Target, a thioredoxin-like protein from Caudoviricetes (possibly one domain of it): MTKVTLFGADWCQACKLIKPLLERIADVTYINVDEDVESAAKHGVRALPTYINMDNGNRGTGSVKNLEELKKILGI

Starting nanobody binder, numbered sequentially along its chain: EVQLVESGGGLVQAGGSLRLSCAASGSIVSINIVGWYRQAPGKQRVVVASITSEGDIKYSNSVKGRFTISRDNAKNTVYLQMNSLKPEDTAVYYCWLEEGGYAFYWGQGTQVTVSS

The predicted pose of the binder on its target:
Amino acid sequence: MTKVTLFGADWCQACKLIKPLLERIADVTYINVDEDVESAAKHGVRALPTYINMDNGNRGTGSVKNLEELKKILGI
Amino acid sequence: EVQLVESGGGLVQAGGSLRLSCAASGSIVSINIVGWYRQAPGKQRVVVASITSEGDIKYSNSVKGRFTISRDNAKNTVYLQMNSLKPEDTAVYYCWLEEGGYAFYWGQGTQVTVSS
């Protein structure tokens, strides 16, 4: 199953909404940027939500409303 | 996607002033709120000032009366005028922006160092 890293925060409502969509199509690792600043910086994360397909390097930011758009962004 | 670039940081003596700029570019649909936060080494980030799309302004108590946030909509630029600077204001300052319901963004930061 595709491995996706999701960068978010507890105050980020769009992050909470996109997480279950990602979990339908990927094995999701969630990183809270308030708890792990170094991982966000290492991956050049400057927006929330940020989701990265760790298998191919495709990434996106911001909320989406449907799975087909999310698959397209992530290359799935 | 929105990109934010901060500038205007530097070294200044206590009591001095600096003006930070934050240029926003990219595809901006709607902005709910923009602001500034700072993070000193080993400390949590602290929001210092914000301004909403309606013009409501908030400051943290530590900067109230010394810092002024403003915006220039024609240039898509937000400013932080920092007066009466103290060594405690030493930090990396980040501009941040919420695009309503979609995303939060921040820039690379600009270093402000206030010497005594």

Nothing here was measured; all structures and outcomes are computed predictions.

## Trial 1: positions 101 and 104

The binder's CDR3 loop received G to P at position 101 and F to V at position 104. G101 had grazed target A14 and S63, while F104 lay against target W11 and made a backbone hydrogen bond with target L48. Predicted engagement faded relative to the starting design, which remained the baseline.

P101 brushed only A14, and V104 kept both contacts. Proline restricts the backbone and valine offers tryptophan less surface, so either could have been responsible.

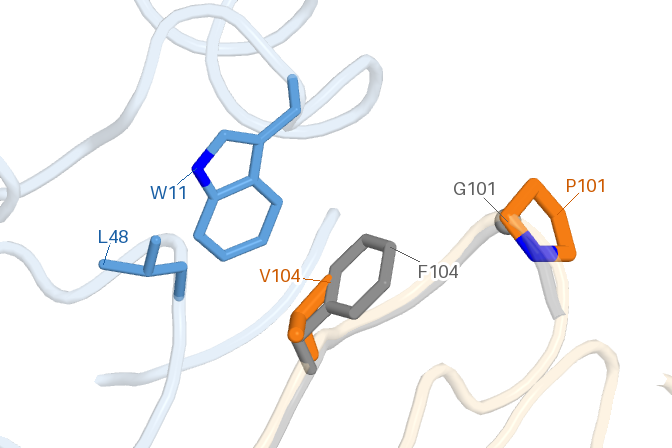
F to V at position 104 and G to P at position 101 near target W11 and L48, with old side chains gray, new ones orange and target residues blue. Only one of the repeated predictions is pictured each time, with dashes for its possible hydrogen bonds; the description keeps to bonds found in a majority of the models.

## Trial 2: positions 101, 103 and 104

The changes were G to A at position 101, A to L at position 103 and F to Y at position 104. Between the other two, binder A103 had lightly touched target L48 and G62. Together they sharply reduced predicted binding, and the baseline stayed.

The variant could not be placed reliably on the target. All three side chains grew, so crowding was one possibility.

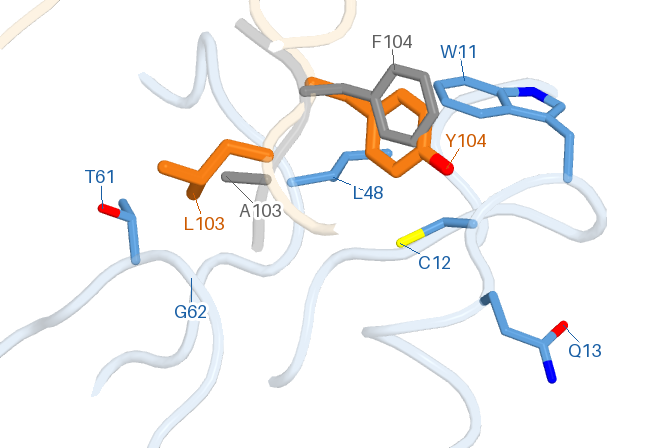
F to Y at position 104 and A to L at position 103, with target W11, L48 and G62.

## Trial 3: positions 101, 102 and 104

This trial combined G to S at position 101, Y to D at position 102 and F to M at position 104. Binder Y102 had rested on target G62 and S63, sharing a backbone hydrogen bond with S63. The combination was a large loss for predicted binding and was dropped.

No dependable arrangement emerged. Losing both aromatic rings may have removed too much contact surface.

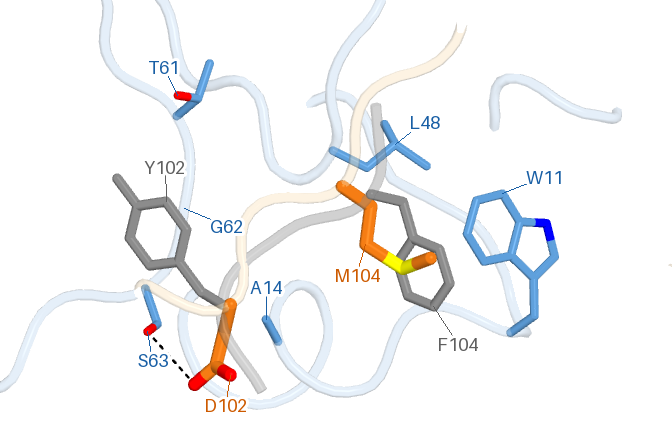
Y to D at position 102 and F to M at position 104, with target W11, G62 and S63.

## Trial 4: positions 102, 104 and 105

The binder took Y to F at position 102, F to L at position 104 and Y to I at position 105. The old residues had lain against target G62 and S63, W11, and A47, respectively. This binder was predicted to stick far worse than the baseline and was discarded.

Its position on the target was uncertain. All three replacements were hydrophobic, suggesting that hydrophobicity alone was insufficient.

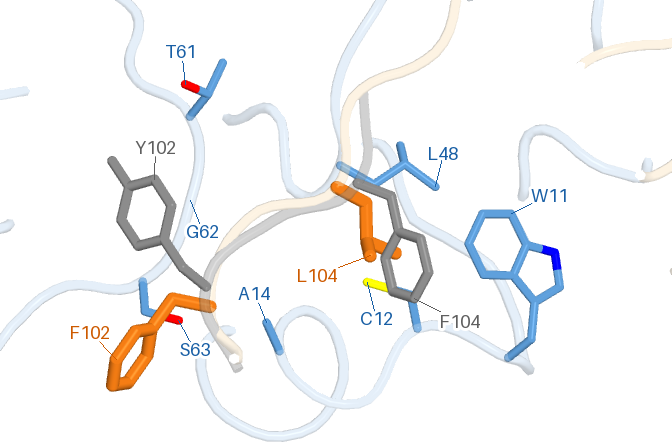
Y to F at position 102 and F to L at position 104, with target W11, G62 and S63.

## Trial 5: position 104

A single change, F to A at position 104, removed the ring beside target W11. In silico, it lowered affinity, so the phenylalanine stayed.

A104 still touched W11 and kept the backbone bond to target L48, which needs no particular side chain. A methyl group probably covered the tryptophan less well than a ring.

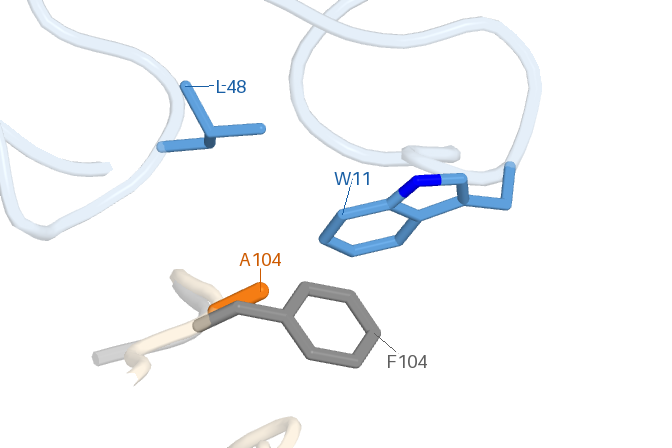
F to A at position 104, with target W11 and L48.

## Trial 6: positions 102 and 105

Y to Q at position 102 came with Y to D at position 105, replacing the binder's rings at target G62 and S63 and at target A47. Predicted engagement faded steeply, and neither change was kept.

The model found no reliable placement. A charge beside nonpolar A47 may have been costly, but the glutamine could also have contributed.

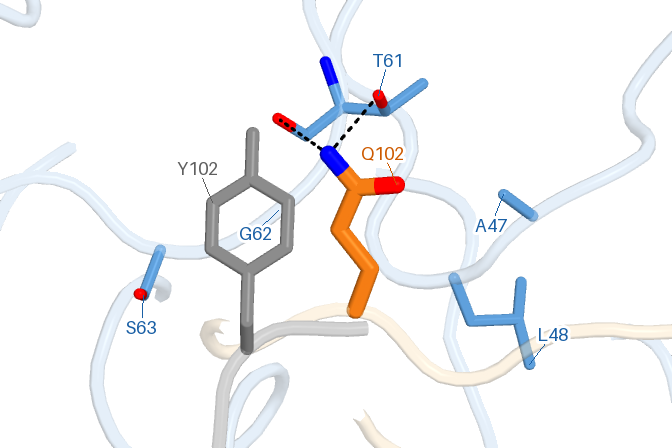
Y to Q at position 102, with target T61, G62 and S63.

## Trial 7: position 102

Y to H at position 102 exchanged the ring resting on target G62 and S63. In this binder, the change boosted predicted binding, and the variant became the baseline.

H102 preserved the packing and the backbone bond, and added hydrogen bonds to the backbone and side chain of S63. Histidine is flat like tyrosine but carries polar atoms closer to its own backbone, which probably suited this small, polar patch of target loop.

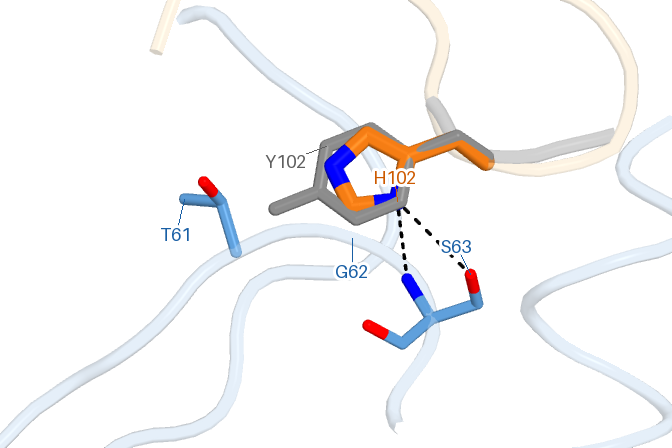
Y to H at position 102, with target T61, G62 and S63.

## Trial 8: positions 54 and 100

The changes were E to R at position 54 in CDR2 and G to T at position 100 in CDR3. Neither old residue had consistently touched the target. The pair was a gain for predicted binding, and both joined the baseline.

The new residues made no lasting contact either, leaving the gain unexplained. Altered charge or a less flexible CDR3 might have helped indirectly.

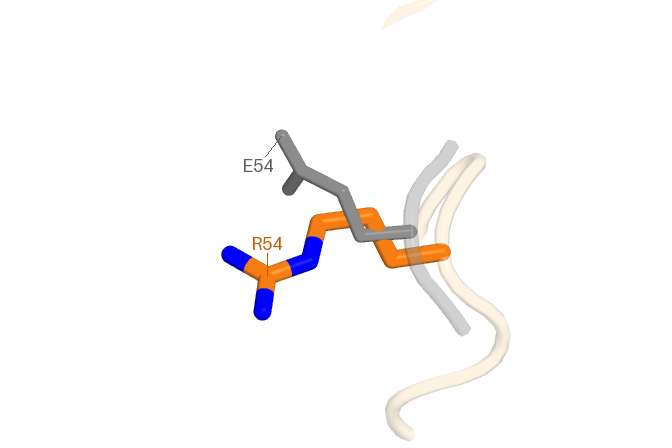
E to R at position 54, with no target residue close enough to draw.

## Trial 9: positions 33, 56 and 99

This trial made I to T at position 33 in CDR1, D to R at position 56 in CDR2 and E to D at position 99 in CDR3. None had held a steady target contact. The binder was predicted to stick worse than the baseline and was set aside.

The replacements also made no steady contact, but binder H102 picked up target Q13, losing G62 and both hydrogen bonds to the S63 backbone. The changes seemed to have shifted CDR3 indirectly.

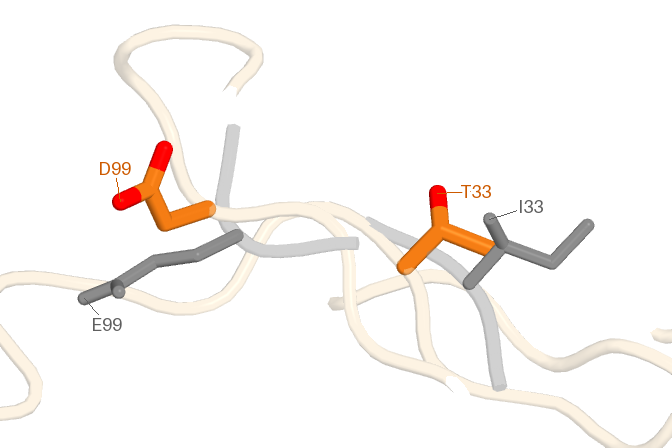
I to T at position 33 and E to D at position 99, with no target residue close enough to draw.

## Trial 10: positions 102, 103 and 104

The changes were H to S at position 102, A to M at position 103 and F to V at position 104. The old residues had bonded to target S63, grazed target L48, P49 and G62, and leaned on target W11, respectively. In silico, affinity fell greatly, and the baseline stood.

No trustworthy complex was obtained. Losing two rings, enlarging the residue between them, or both could have spoiled the fit.

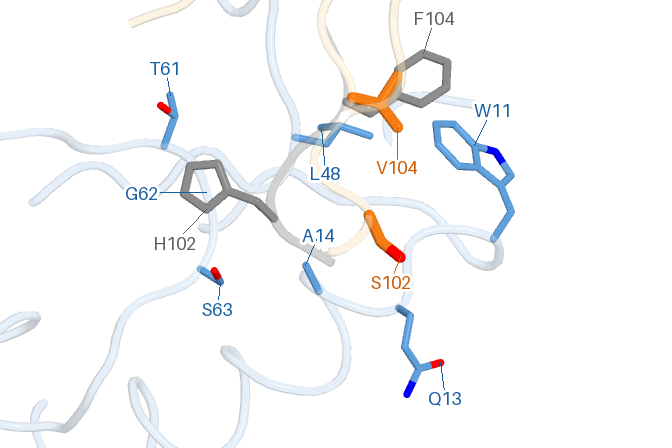
H to S at position 102 and F to V at position 104, laid onto the earlier design's pose, with target W11, G62 and S63.

## Trial 11: position 29

V to F at position 29 enlarged a CDR1 residue with no regular target contact. Predicted engagement remained about steady, and the change was not adopted.

F29 likewise stayed off the target, which probably explained the tolerance.

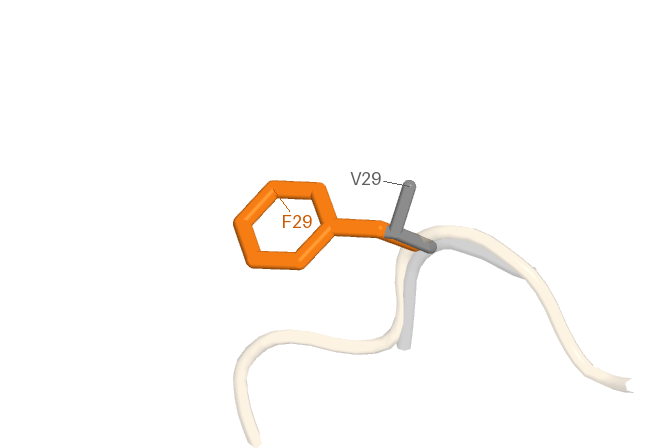
V to F at position 29, with no target residue close enough to draw.

## Trial 12: position 101

G to D at position 101 put a charged side chain where the binder had only brushed target A14 and S63. The change greatly reduced predicted binding, so glycine stayed.

D101 packed against S63 and hydrogen-bonded to it through its own backbone. Meanwhile, binder H102 gained target Q13 but lost G62 and both bonds to the S63 backbone. The new contacts apparently displaced more valuable ones.

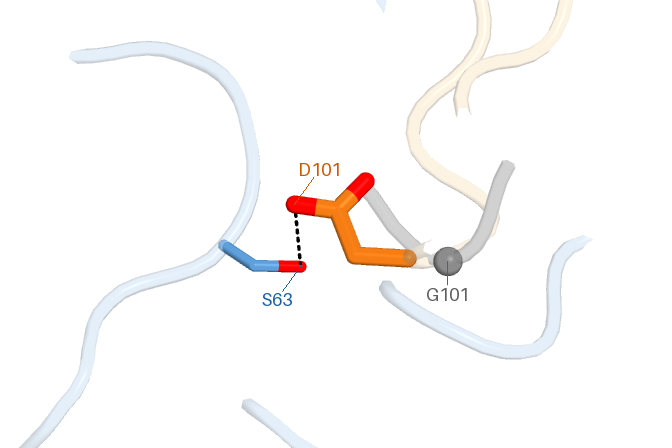
G to D at position 101, with target S63.

## Trial 13: positions 29, 33 and 56

Three earlier changes were recombined: V to F at position 29, I to T at position 33 and D to R at position 56. None of the old residues had steadily touched the target. The set was a gain for predicted binding and became the baseline.

No new contact explained this. Comparison with trial 9 cast suspicion on binder D99 there, although F29 also distinguished the two variants.

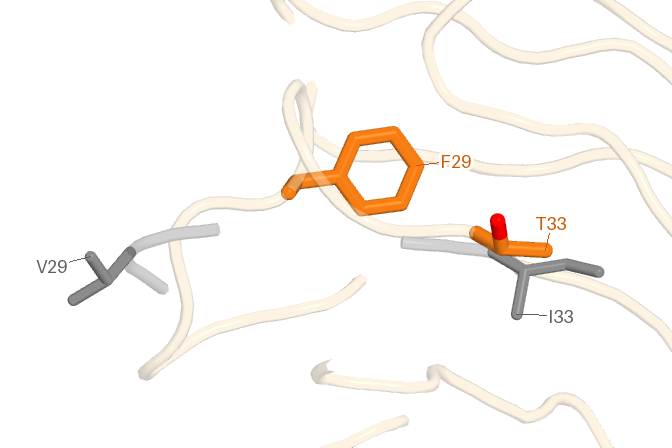
V to F at position 29 and I to T at position 33, with the earlier binder laid onto the variant's pose and no target residue close enough to draw.

## Trial 14: position 104

F to M at position 104 replaced the ring against target W11 with a flexible chain. This binder was predicted to stick far worse than the baseline, which was retained.

M104 kept the W11 contact and the backbone bond to target L48. Binder R45 even regained a salt bridge to target D34 that the starting design had made. The contacts did not explain the size of the loss, but alongside the alanine result it suggested that W11 preferred a flat, aromatic partner.

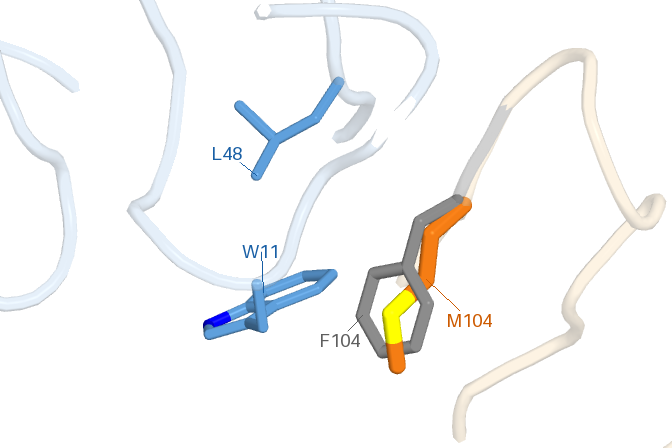
F to M at position 104, with target W11 and L48.

## Trial 15: positions 101, 104 and 105

The changes were G to K at position 101, F to M at position 104 and Y to L at position 105. The old residues had met target A14 and S63, W11 and L48, and A47, respectively. In silico, affinity dropped sharply, and all three were rejected.

M104 and L105 kept their predecessors' contacts, and binder A103 reached target C12. K101 made a backbone bond with S63, while binder H102 lost all its bonds there and instead packed and bonded with target T61. This rearrangement may have hurt, though methionine alone had already caused a large predicted loss.

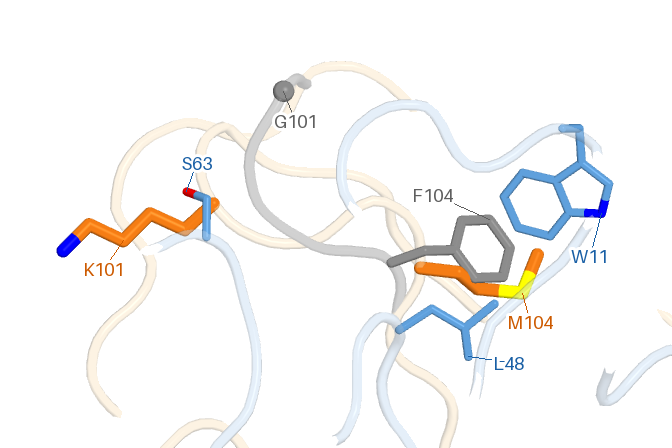
F to M at position 104 and G to K at position 101, with target W11, L48 and S63.

## Trial 16: position 105

Y to F at position 105 removed the hydroxyl from the ring lying on target A47. Predicted engagement stayed about the same, and the baseline kept its tyrosine.

F105 still lay on A47, suggesting that the hydroxyl contributed little.

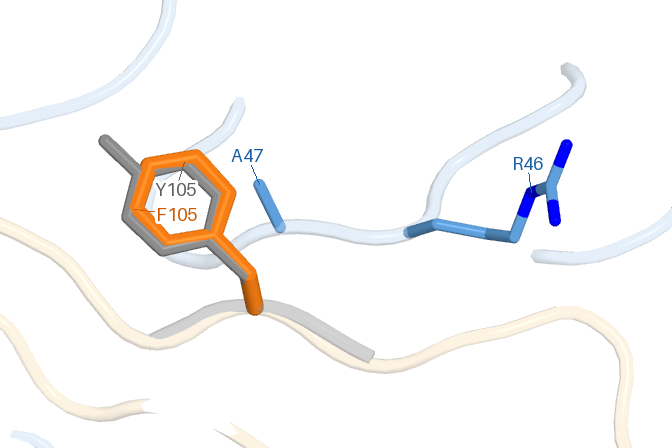
Y to F at position 105, with target R46 and A47.

## What the predictions favored

The best design came from trial 13 and carried F29, T33, R54, R56, T100 and H102. Its interface was modelled with confidence, and its predicted binding was far better than at the start.

Final sequence: EVQLVESGGGLVQAGGSLRLSCAASGSIFSINTVGWYRQAPGKQRVVVASITSRGRIKYSNSVKGRFTISRDNAKNTVYLQMNSLKPEDTAVYYCWLEETGHAFYWGQGTQVTVSS

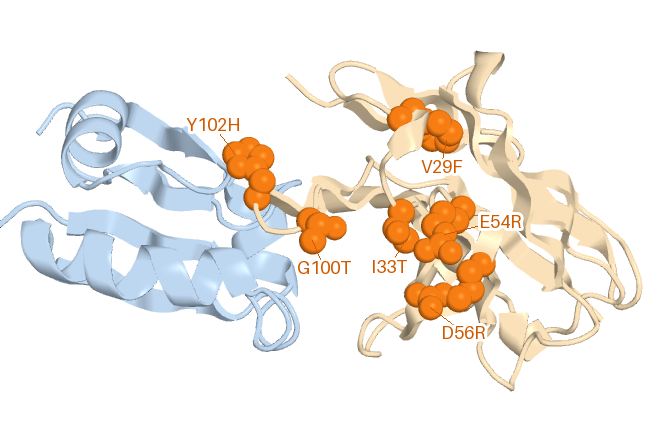
The final complex, with the target pale blue, the binder pale orange and side chains that differ from the start as orange spheres.

Four binder positions carried the interface. The predictions favored histidine at 102 for bonding to target S63, phenylalanine at 104 against target W11, and tyrosine or phenylalanine at 105 over target A47. Framework W106, never varied, covered target V45 through L48. Backbone bonds from binder positions 102, 104 and 106 to target S63, L48 and R46 anchored this stretch.

Positions outside the interface also mattered, but their gains came only in combinations. The predictions favored keeping G101 and A103 small, although position 103 was never changed alone. They argued against replacing the ring at 104, and against changes that pulled H102 from the backbone of target S63, even when new contacts appeared.